# Mutating a nanobody against a YlbF family regulator

The target is a YlbF family regulator from Aciduliprofundum, possibly just one domain of it.

Target sequence: MTKEDILNKAKELGKALKESDEYKELVEAEKALNEDEETQKLLNDYNAKAQEIQLRQMTGENVNDSMMELQDLEKKIMDSESMKKYSQAEKNFKELIESANQAIVDAMEEEEQKE

Starting nanobody, numbered sequentially along the chain: EVQLVESGGGLVQAGGFLRLSCELRGSVLNSGFMAWFRQAPGKEREFVAGMSFFQSYAEFVKGRFTISRDNAKSTVYLQMSSLKPEDTAIYFCARDVFSGPSTDPLDYSYWGRGTQVTVSS

The predicted pose of the binder on its target:
């Protein structure tokens, strides 16, 4: 079996992963997150605060109050339903990828069990 | 075609600052994890900072570097301050779509060509 044959099988796996329930749920969750205007506003506020902190650190200013505001924004974002759904879908898809990797290892390890 | 384009490197005196930029072309910044790695001569590539929706930093950063993003420009920034000669390295931008946050360079599918940062004493 050539290297190119092995790479073609890997591409087939990639296509299968795109057809998985986990990937479809991840795509749907990303769309819902992008359409959640309240959460998107919070994400924009978070990024703006992070940039503000960055500039103030350059001048040696104390940024403790702004860092606390950043933490509060993060908490609000993580409490949103669209972000929770996205985080769970991302975790589920990552677990699928890890299971696929484990299946590869298991197939190779069966040959090793003939000791 | 997904591309990562770094800029902003250069030569700076110790205690100085630089701002690195990584522009994502051929995709949208909303999803996936963007990270900065660095590689000094004779050393392995090491994680510096990363961001998807939230910031993540290596411990050696100790508040000296800040990562941020601008969605309208599809760009992630690394603001570097209090630079030390030990920070001298090629800084690489990397992107991962599948694994989420990771400090392992092997988890990243896309890499920029790097930008040189040199900190003189």
């Amino acid at each position: 079996m050539t290297k190119e044959d092995i790479l073609n099988k890997a591409k087939e796996l990639g296509k299968a992963l795109k057809e998985s329930d986990e990937y479809k749920e991840l795509v749907e969750a990303e769309k819902a997150l992008n359409e959640d205007e309240e959460t998107q506003k919070l994400l924009n506020d978070y990024n703006a605060k992070a940039q503000e902190i960055q500039l103030r650190q350059m001048t040696g200013e104390n940024v403790n109050d702004s860092m606390m505001e950043l933490q509060d924004l993060e908490k609000k974002i993580m409490d949103s339903e669209s972000m929770k759904k996205y985080s769970q879908a991302e975790k589920n898809f990552k677990e699928l990828i890890e299971s696929a990797n484990q299946a590869i290892v298991d197939a190779m390890e069966e040959e090793e069990q003939k000791e | 075609e997904v591309q990562l384009v770094e800029s902003g490197g250069g030569l700076v005196q110790a205690g100085g600052f630089l701002r690195l930029s990584c522009e994502l072309r051929g995709s949208v910044l909303n999803s996936g994890f963007m990270a900065w790695f660095r590689q000094a001569p004779g050393k392995e590539r090491e994680f510096v900072a990363g961001m998807s929706f939230f910031q993540s930093y290596a411990e050696f950063v100790k508040g000296r570097f800040t990562i941020s993003r601008d969605n309208a420009k599809s760009t992630v920034y690394l603001q570097m301050s209090s630079l030390k000669p030990e920070d001298t390295a090629i800084y690489f931008c990397a992107r991962d779509v599948f694994s989420g946050p990771s400090t392992d360079p092997l988890d990243y599918s896309y890499w920029g060509r790097g930008t040189q940062v040199t900190v003189s004493s």

All the structures and binding outcomes here come from prediction, and none has been measured.

1. F54E, in the nanobody's CDR2, gives a predicted loss. The original phenylalanine rests against the target's Y46, E74, I77 and M78, and with glutamate there the nanobody can no longer be placed reliably. A negative charge is probably a poor fit for this mostly oily patch, especially beside the target's own acidic E74. The starting design remains the running best.

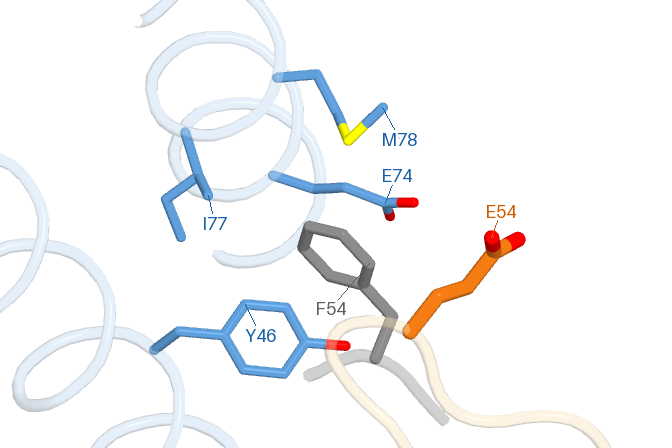
F54E laid onto the earlier design's pose near target Y46, E74, I77 and M78, with the old side chain in gray, the new one in orange and target residues in blue. The close-ups each come from a single predicted structure, whose polar contacts are dashed; a bond that most other predictions lack is treated as absent in the text.

2. With G32V in CDR1, the modelled interaction gets stronger. Neither glycine nor valine keeps a lasting contact with the target, but elsewhere the nanobody's M51 comes to lie against target Y46. Valine allows far fewer backbone shapes than glycine, so it may help by steadying the loop. G32V is carried forward in the new running best.

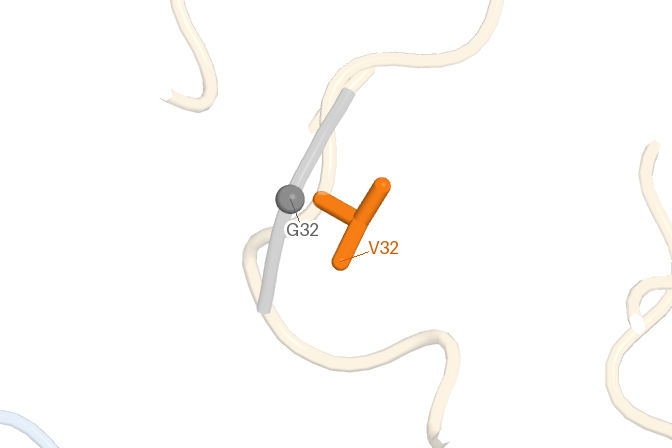
G32V in close-up, with no target residue near enough to be drawn.

3. Combining F53I and F54L in CDR2 with S99G in CDR3 brings a large predicted loss. In the running best, F53 nestles among the target's L33, L43, M83 and Y86, F54 covers its neighboring patch, and S99 only grazes target K94. The variant has no dependable binding position. Isoleucine and leucine are hydrophobic but may not fill the space of the flat rings they replace, although this variant cannot tell us which mutation is responsible.

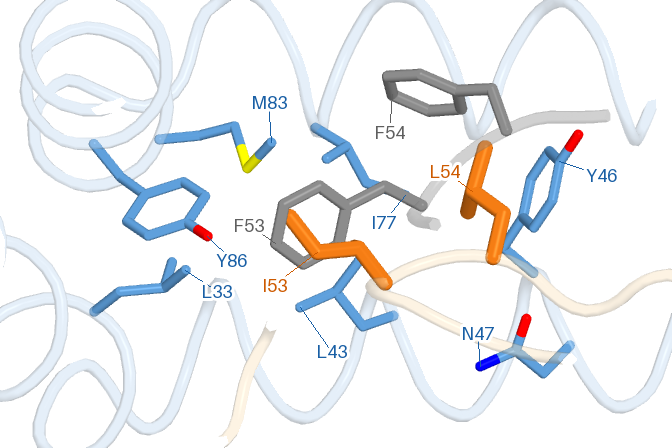
F53I and F54L with target L33, L43, Y46, N47, I77, M83 and Y86.

4. Next come F54H and Q55M in CDR2, with S99I in CDR3. The modelled interaction gets much weaker, and the placement is again uncertain. Of the original residues, F54 is the most firmly engaged, while Q55 only brushes the target's Y46, A50 and L70 and S99 is marginal too. That makes the smaller, more polar histidine ring a reasonable suspect, but its effect is not separated from the others.

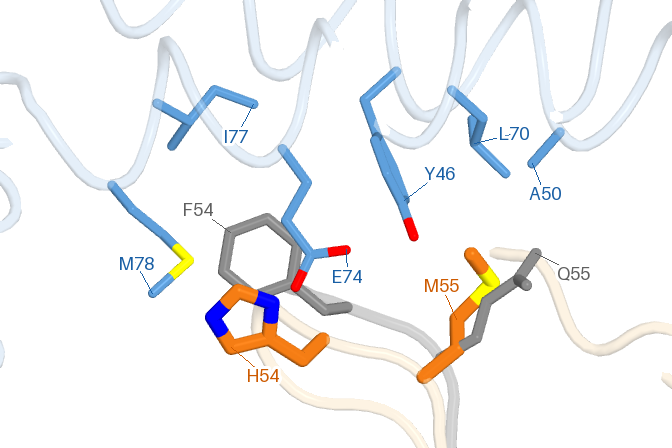
F54H and Q55M laid onto the earlier design's pose, with target Y46, A50, L70, E74, I77 and M78.

5. F98L, in CDR3, leaves predicted binding about level. Leucine leans on the target's F93 just as phenylalanine does. At this stage, a sizeable hydrophobic side chain seems to be enough for that contact, with or without a ring. The running best keeps F98.

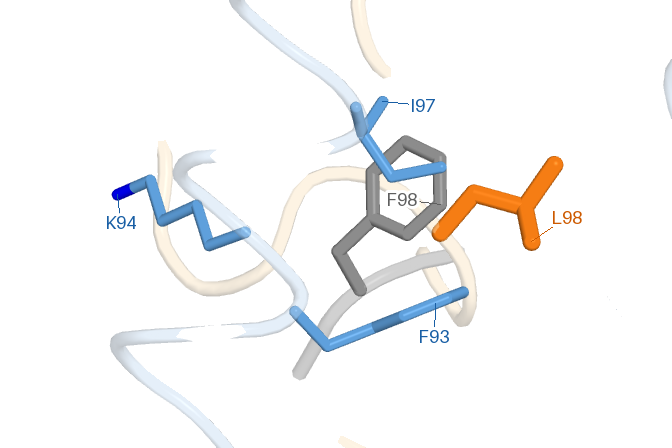
F98L beside target F93, K94 and I97.

6. For S99N, in CDR3, the prediction is essentially unchanged. Serine makes only glancing contact with target K94, and asparagine finds no regular partner. Exchanging small polar residues at the edge of the interface appears to cost little and add little, so S99 stays.

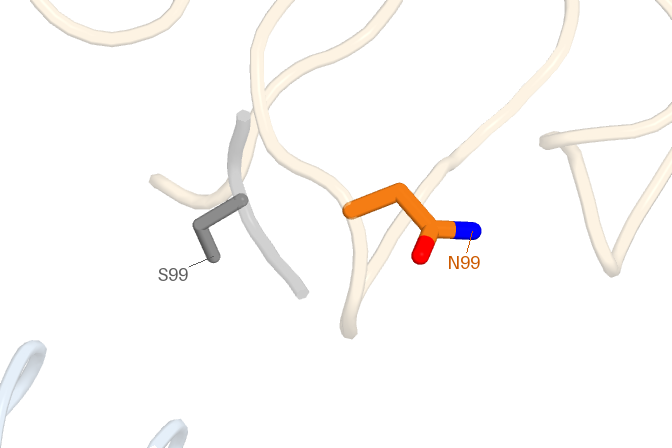
S99N with the old binder laid onto the new pose and no target residue within drawing range.

7. P101V, further along CDR3, makes the modelled interaction weaker. Proline's faint contact with target K94 disappears, while the nanobody's S99 settles against target E90. Such small changes in contact hardly explain the result. Proline's rigid backbone may help to shape the loop, and the running best retains it.

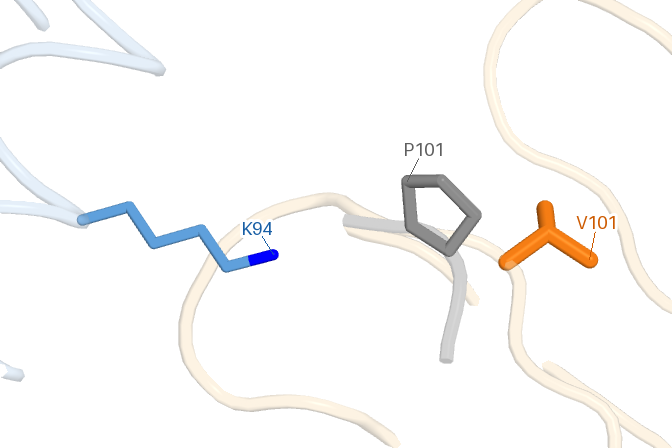
P101V with target K94.

8. On its own, F53I in CDR2 produces a large predicted loss. Phenylalanine is seated among the target's L33, L43, M83 and Y86, whereas the isoleucine variant finds no trustworthy position. Being hydrophobic is evidently not enough here, and the site probably needs the reach and broad face of the ring. This mutation could by itself account for the outcome of variant 3.

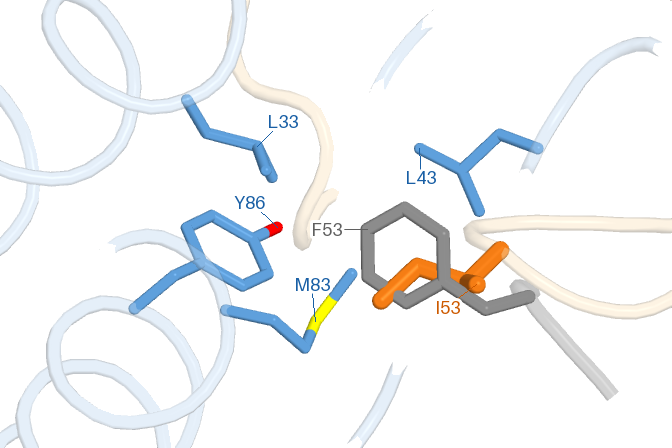
F53I with target L33, L43, M83 and Y86.

9. F54L in CDR2 is now joined by F98P and P101N in CDR3, and the modelled interaction weakens sharply. How the nanobody sits on the target becomes unclear. The variant removes the F54 ring from its patch and the F98 ring from target F93, and it moves a proline within CDR3, which could reshape the loop. Any of these might contribute.

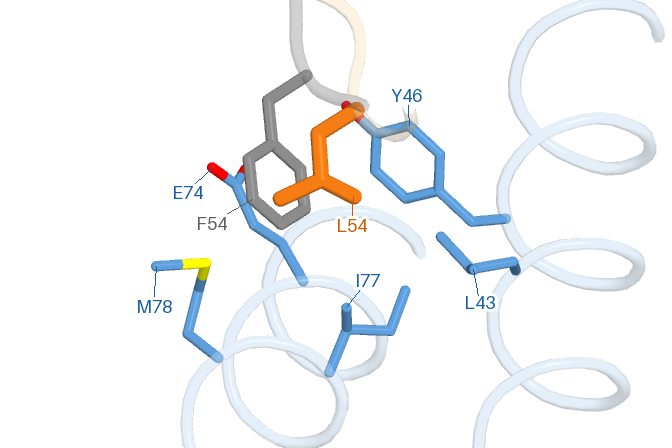
F54L with target L43, Y46, E74, I77 and M78.

10. Q55P in CDR2, together with V97L and D104N in CDR3, yields a predicted gain. The mutated residues themselves touch little: P55 skims the target's Y46 and N47 where glutamine skimmed Y46, A50 and L70, L97 just reaches target F93, and position 104 still has no lasting contact.

The whole nanobody shifts, however. In CDR1, V28 now meets target V27, and L29 meets target L26 and V27, while the nanobody's M51 and R69 leave target Y46 and N47, respectively. The new hydrophobic contacts may outweigh those lost, but no single mutation can take the credit. All three enter the running best.

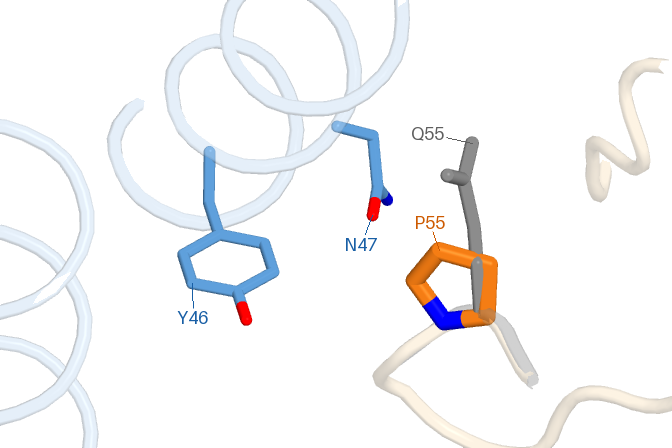
Q55P near target Y46 and N47, with the old binder laid onto the new pose.

11. With N30S in CDR1, there is a large predicted loss. The nanobody's N30 makes a backbone hydrogen bond to the target's E30, and the serine variant cannot be positioned with confidence. Serine could in principle make the same backbone bond, so the contact alone does not explain this. Asparagine may support the loop shape that presents it.

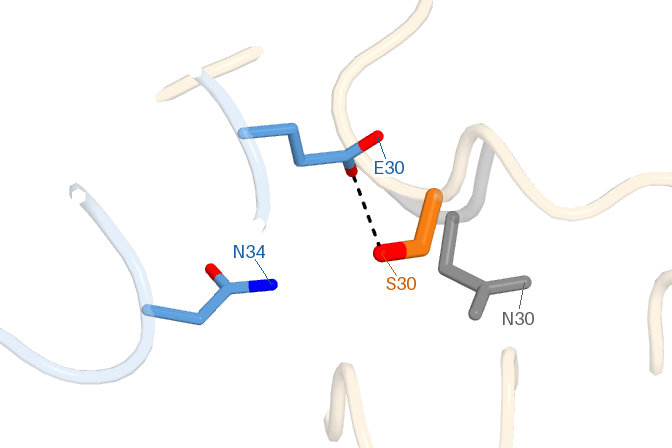
N30S with target E30 and N34.

12. D96R, at the base of CDR3, makes the modelled interaction much stronger. Neither aspartate nor arginine holds a contact with the target. Nearby, though, the nanobody's F98 gains contacts with target E90 and K94, and its S31 with target Y86. Arginine may reposition the loops, or the switch from negative to positive charge may suit a target rich in glutamate. D96R joins the running best.

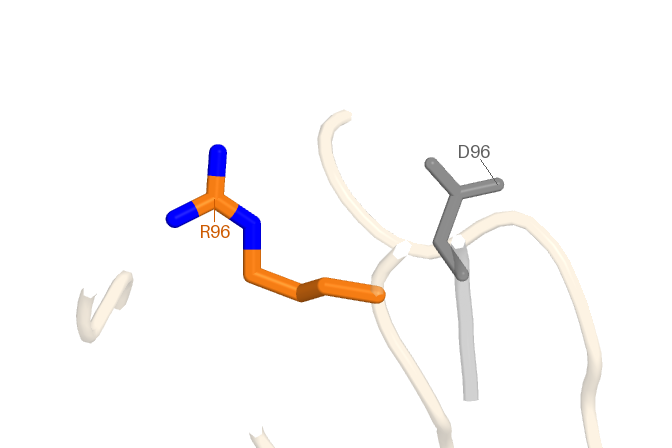
D96R in close-up, with no target residue close enough to appear.

13. F98G, in CDR3, results in a large predicted loss. By now phenylalanine lies across the target's E90, F93, K94 and I97, while glycine manages only a light touch on E90. The nanobody's S31 also loses target Y86. Removing the side chain likely leaves a hydrophobic surface uncovered and loosens the loop.

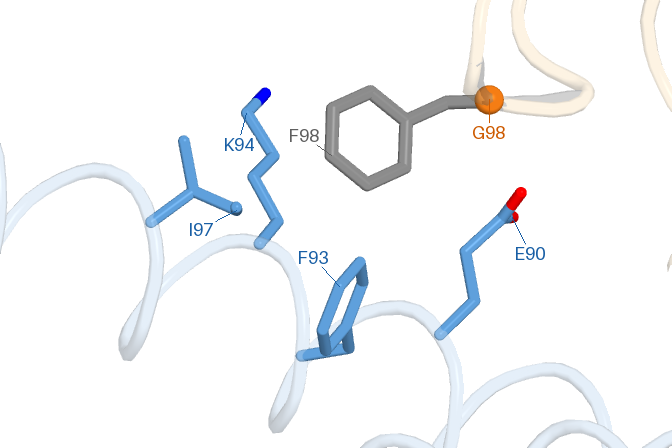
F98G with target E90, F93, K94 and I97.

14. When L29Y and S31Y in CDR1 are combined with F98M in CDR3, the modelled interaction gets far weaker. Y29 keeps target E30 but gives up leucine's contacts with target L26 and V27. Y31 still touches target E30 and Y86, reaches L33 and N34, and hydrogen-bonds to N34 and Q40, but it loses serine's hydrogen bonds to E30. M98 covers the same target residues as phenylalanine.

Elsewhere, the nanobody's P55 settles against target Y46 and its Y57 loses a hydrogen bond to target Q54. The bulky tyrosines may disturb a close CDR1 fit, though no mutation is isolated. New contacts do not necessarily make up for the ones they displace.

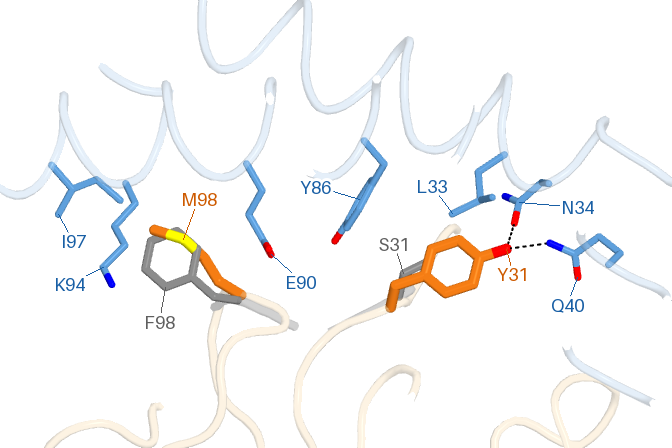
S31Y and F98M with target L33, N34, Q40, Y86, E90, K94 and I97.

15. A predicted loss follows F98H in CDR3. Histidine keeps target K94 but lets go of E90, F93 and I97, and the nanobody's L29 trades target E30 for Y23. Taken with the leucine and glycine variants, this suggests that position 98 needs hydrophobic bulk, which a polar ring supplies poorly. F98 stays.

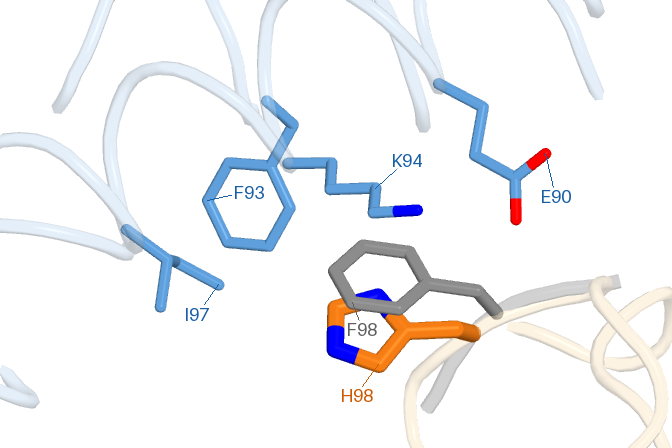
F98H with target E90, F93, K94 and I97.

16. Y57Q, in CDR2, makes no real difference to predicted binding. Tyrosine rests against the target's Q54 and hydrogen-bonds to it, while glutamine only brushes it. That contact appears to be dispensable, perhaps because an exposed polar group can bond to water instead. The running best is unchanged.

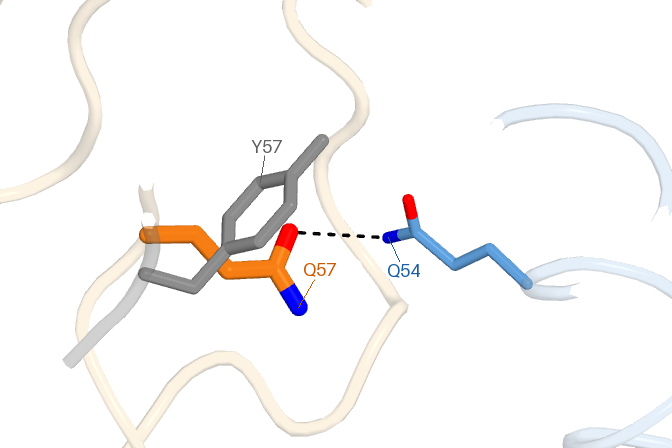
Y57Q with target Q54.

17. V28L and N30Y in CDR1, with F54N in CDR2, give a large predicted loss. The original residues all engage the target: V28 at V27, N30 at E30, and F54 at Y46, E74, I77 and M78. The variant has no reliable placement. Changes at positions 30 and 54 have each hurt the prediction alone, so both are suspects, but the blame cannot be divided.

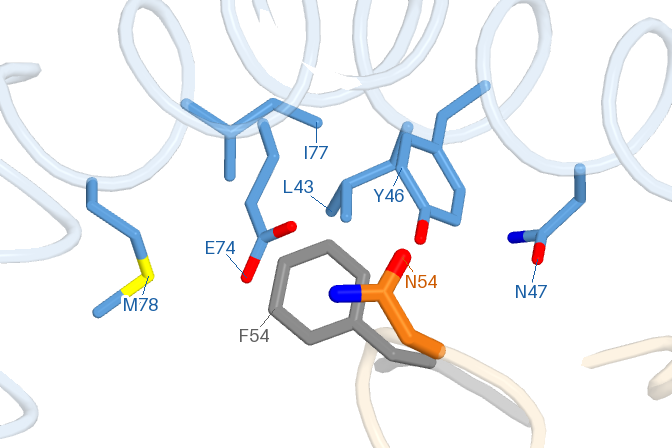
F54N laid onto the earlier design's pose, with target L43, Y46, N47, E74, I77 and M78.

The best design overall is variant 12, which carries G32V, Q55P, D96R, V97L and D104N. Its modelled interface is confident, and its predicted binding is much stronger than that of the starting nanobody.

Final sequence: EVQLVESGGGLVQAGGFLRLSCELRGSVLNSVFMAWFRQAPGKEREFVAGMSFFPSYAEFVKGRFTISRDNAKSTVYLQMSSLKPEDTAIYFCARRLFSGPSTNPLDYSYWGRGTQVTVSS

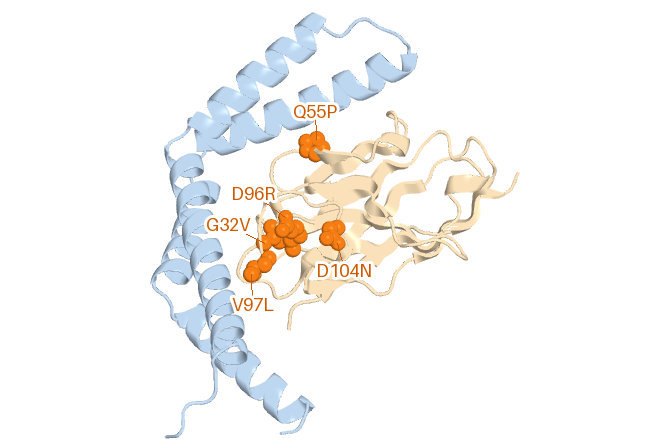
The final complex, with the target in pale blue, the nanobody in pale orange and the side chains that differ from the start as orange spheres.

On this helical target, the predictions favor a nanobody anchored by large hydrophobic side chains. F53 fits among target L33, L43, M83 and Y86, with a backbone hydrogen bond to N47, and even isoleucine is a poor substitute. F54 covers target Y46, E74, I77 and M78, where glutamate is disfavored and every other replacement came in a variant with a predicted loss. F98 spans target E90, F93, K94 and I97. Leucine serves there in the earlier pose, but glycine and histidine are best avoided.

In CDR1, the predictions favor nonpolar V28 against target V27 and L29 against L26 and V27, with N30 and the small S31 hydrogen-bonding to target E30. They argue against serine at position 30 and against the tyrosine-bearing combinations tried in this loop. Further polar contacts link the nanobody's S99 to target E90, and its Y57, T66 and F65 backbone to target Q54, although glutamine does about as well at position 57.

Finally, the predictions favor keeping the anchors intact and tuning the residues around them. V32, R96, P101 and the P55, L97 and N104 combination all count in the model's favor while touching the target lightly or not at all.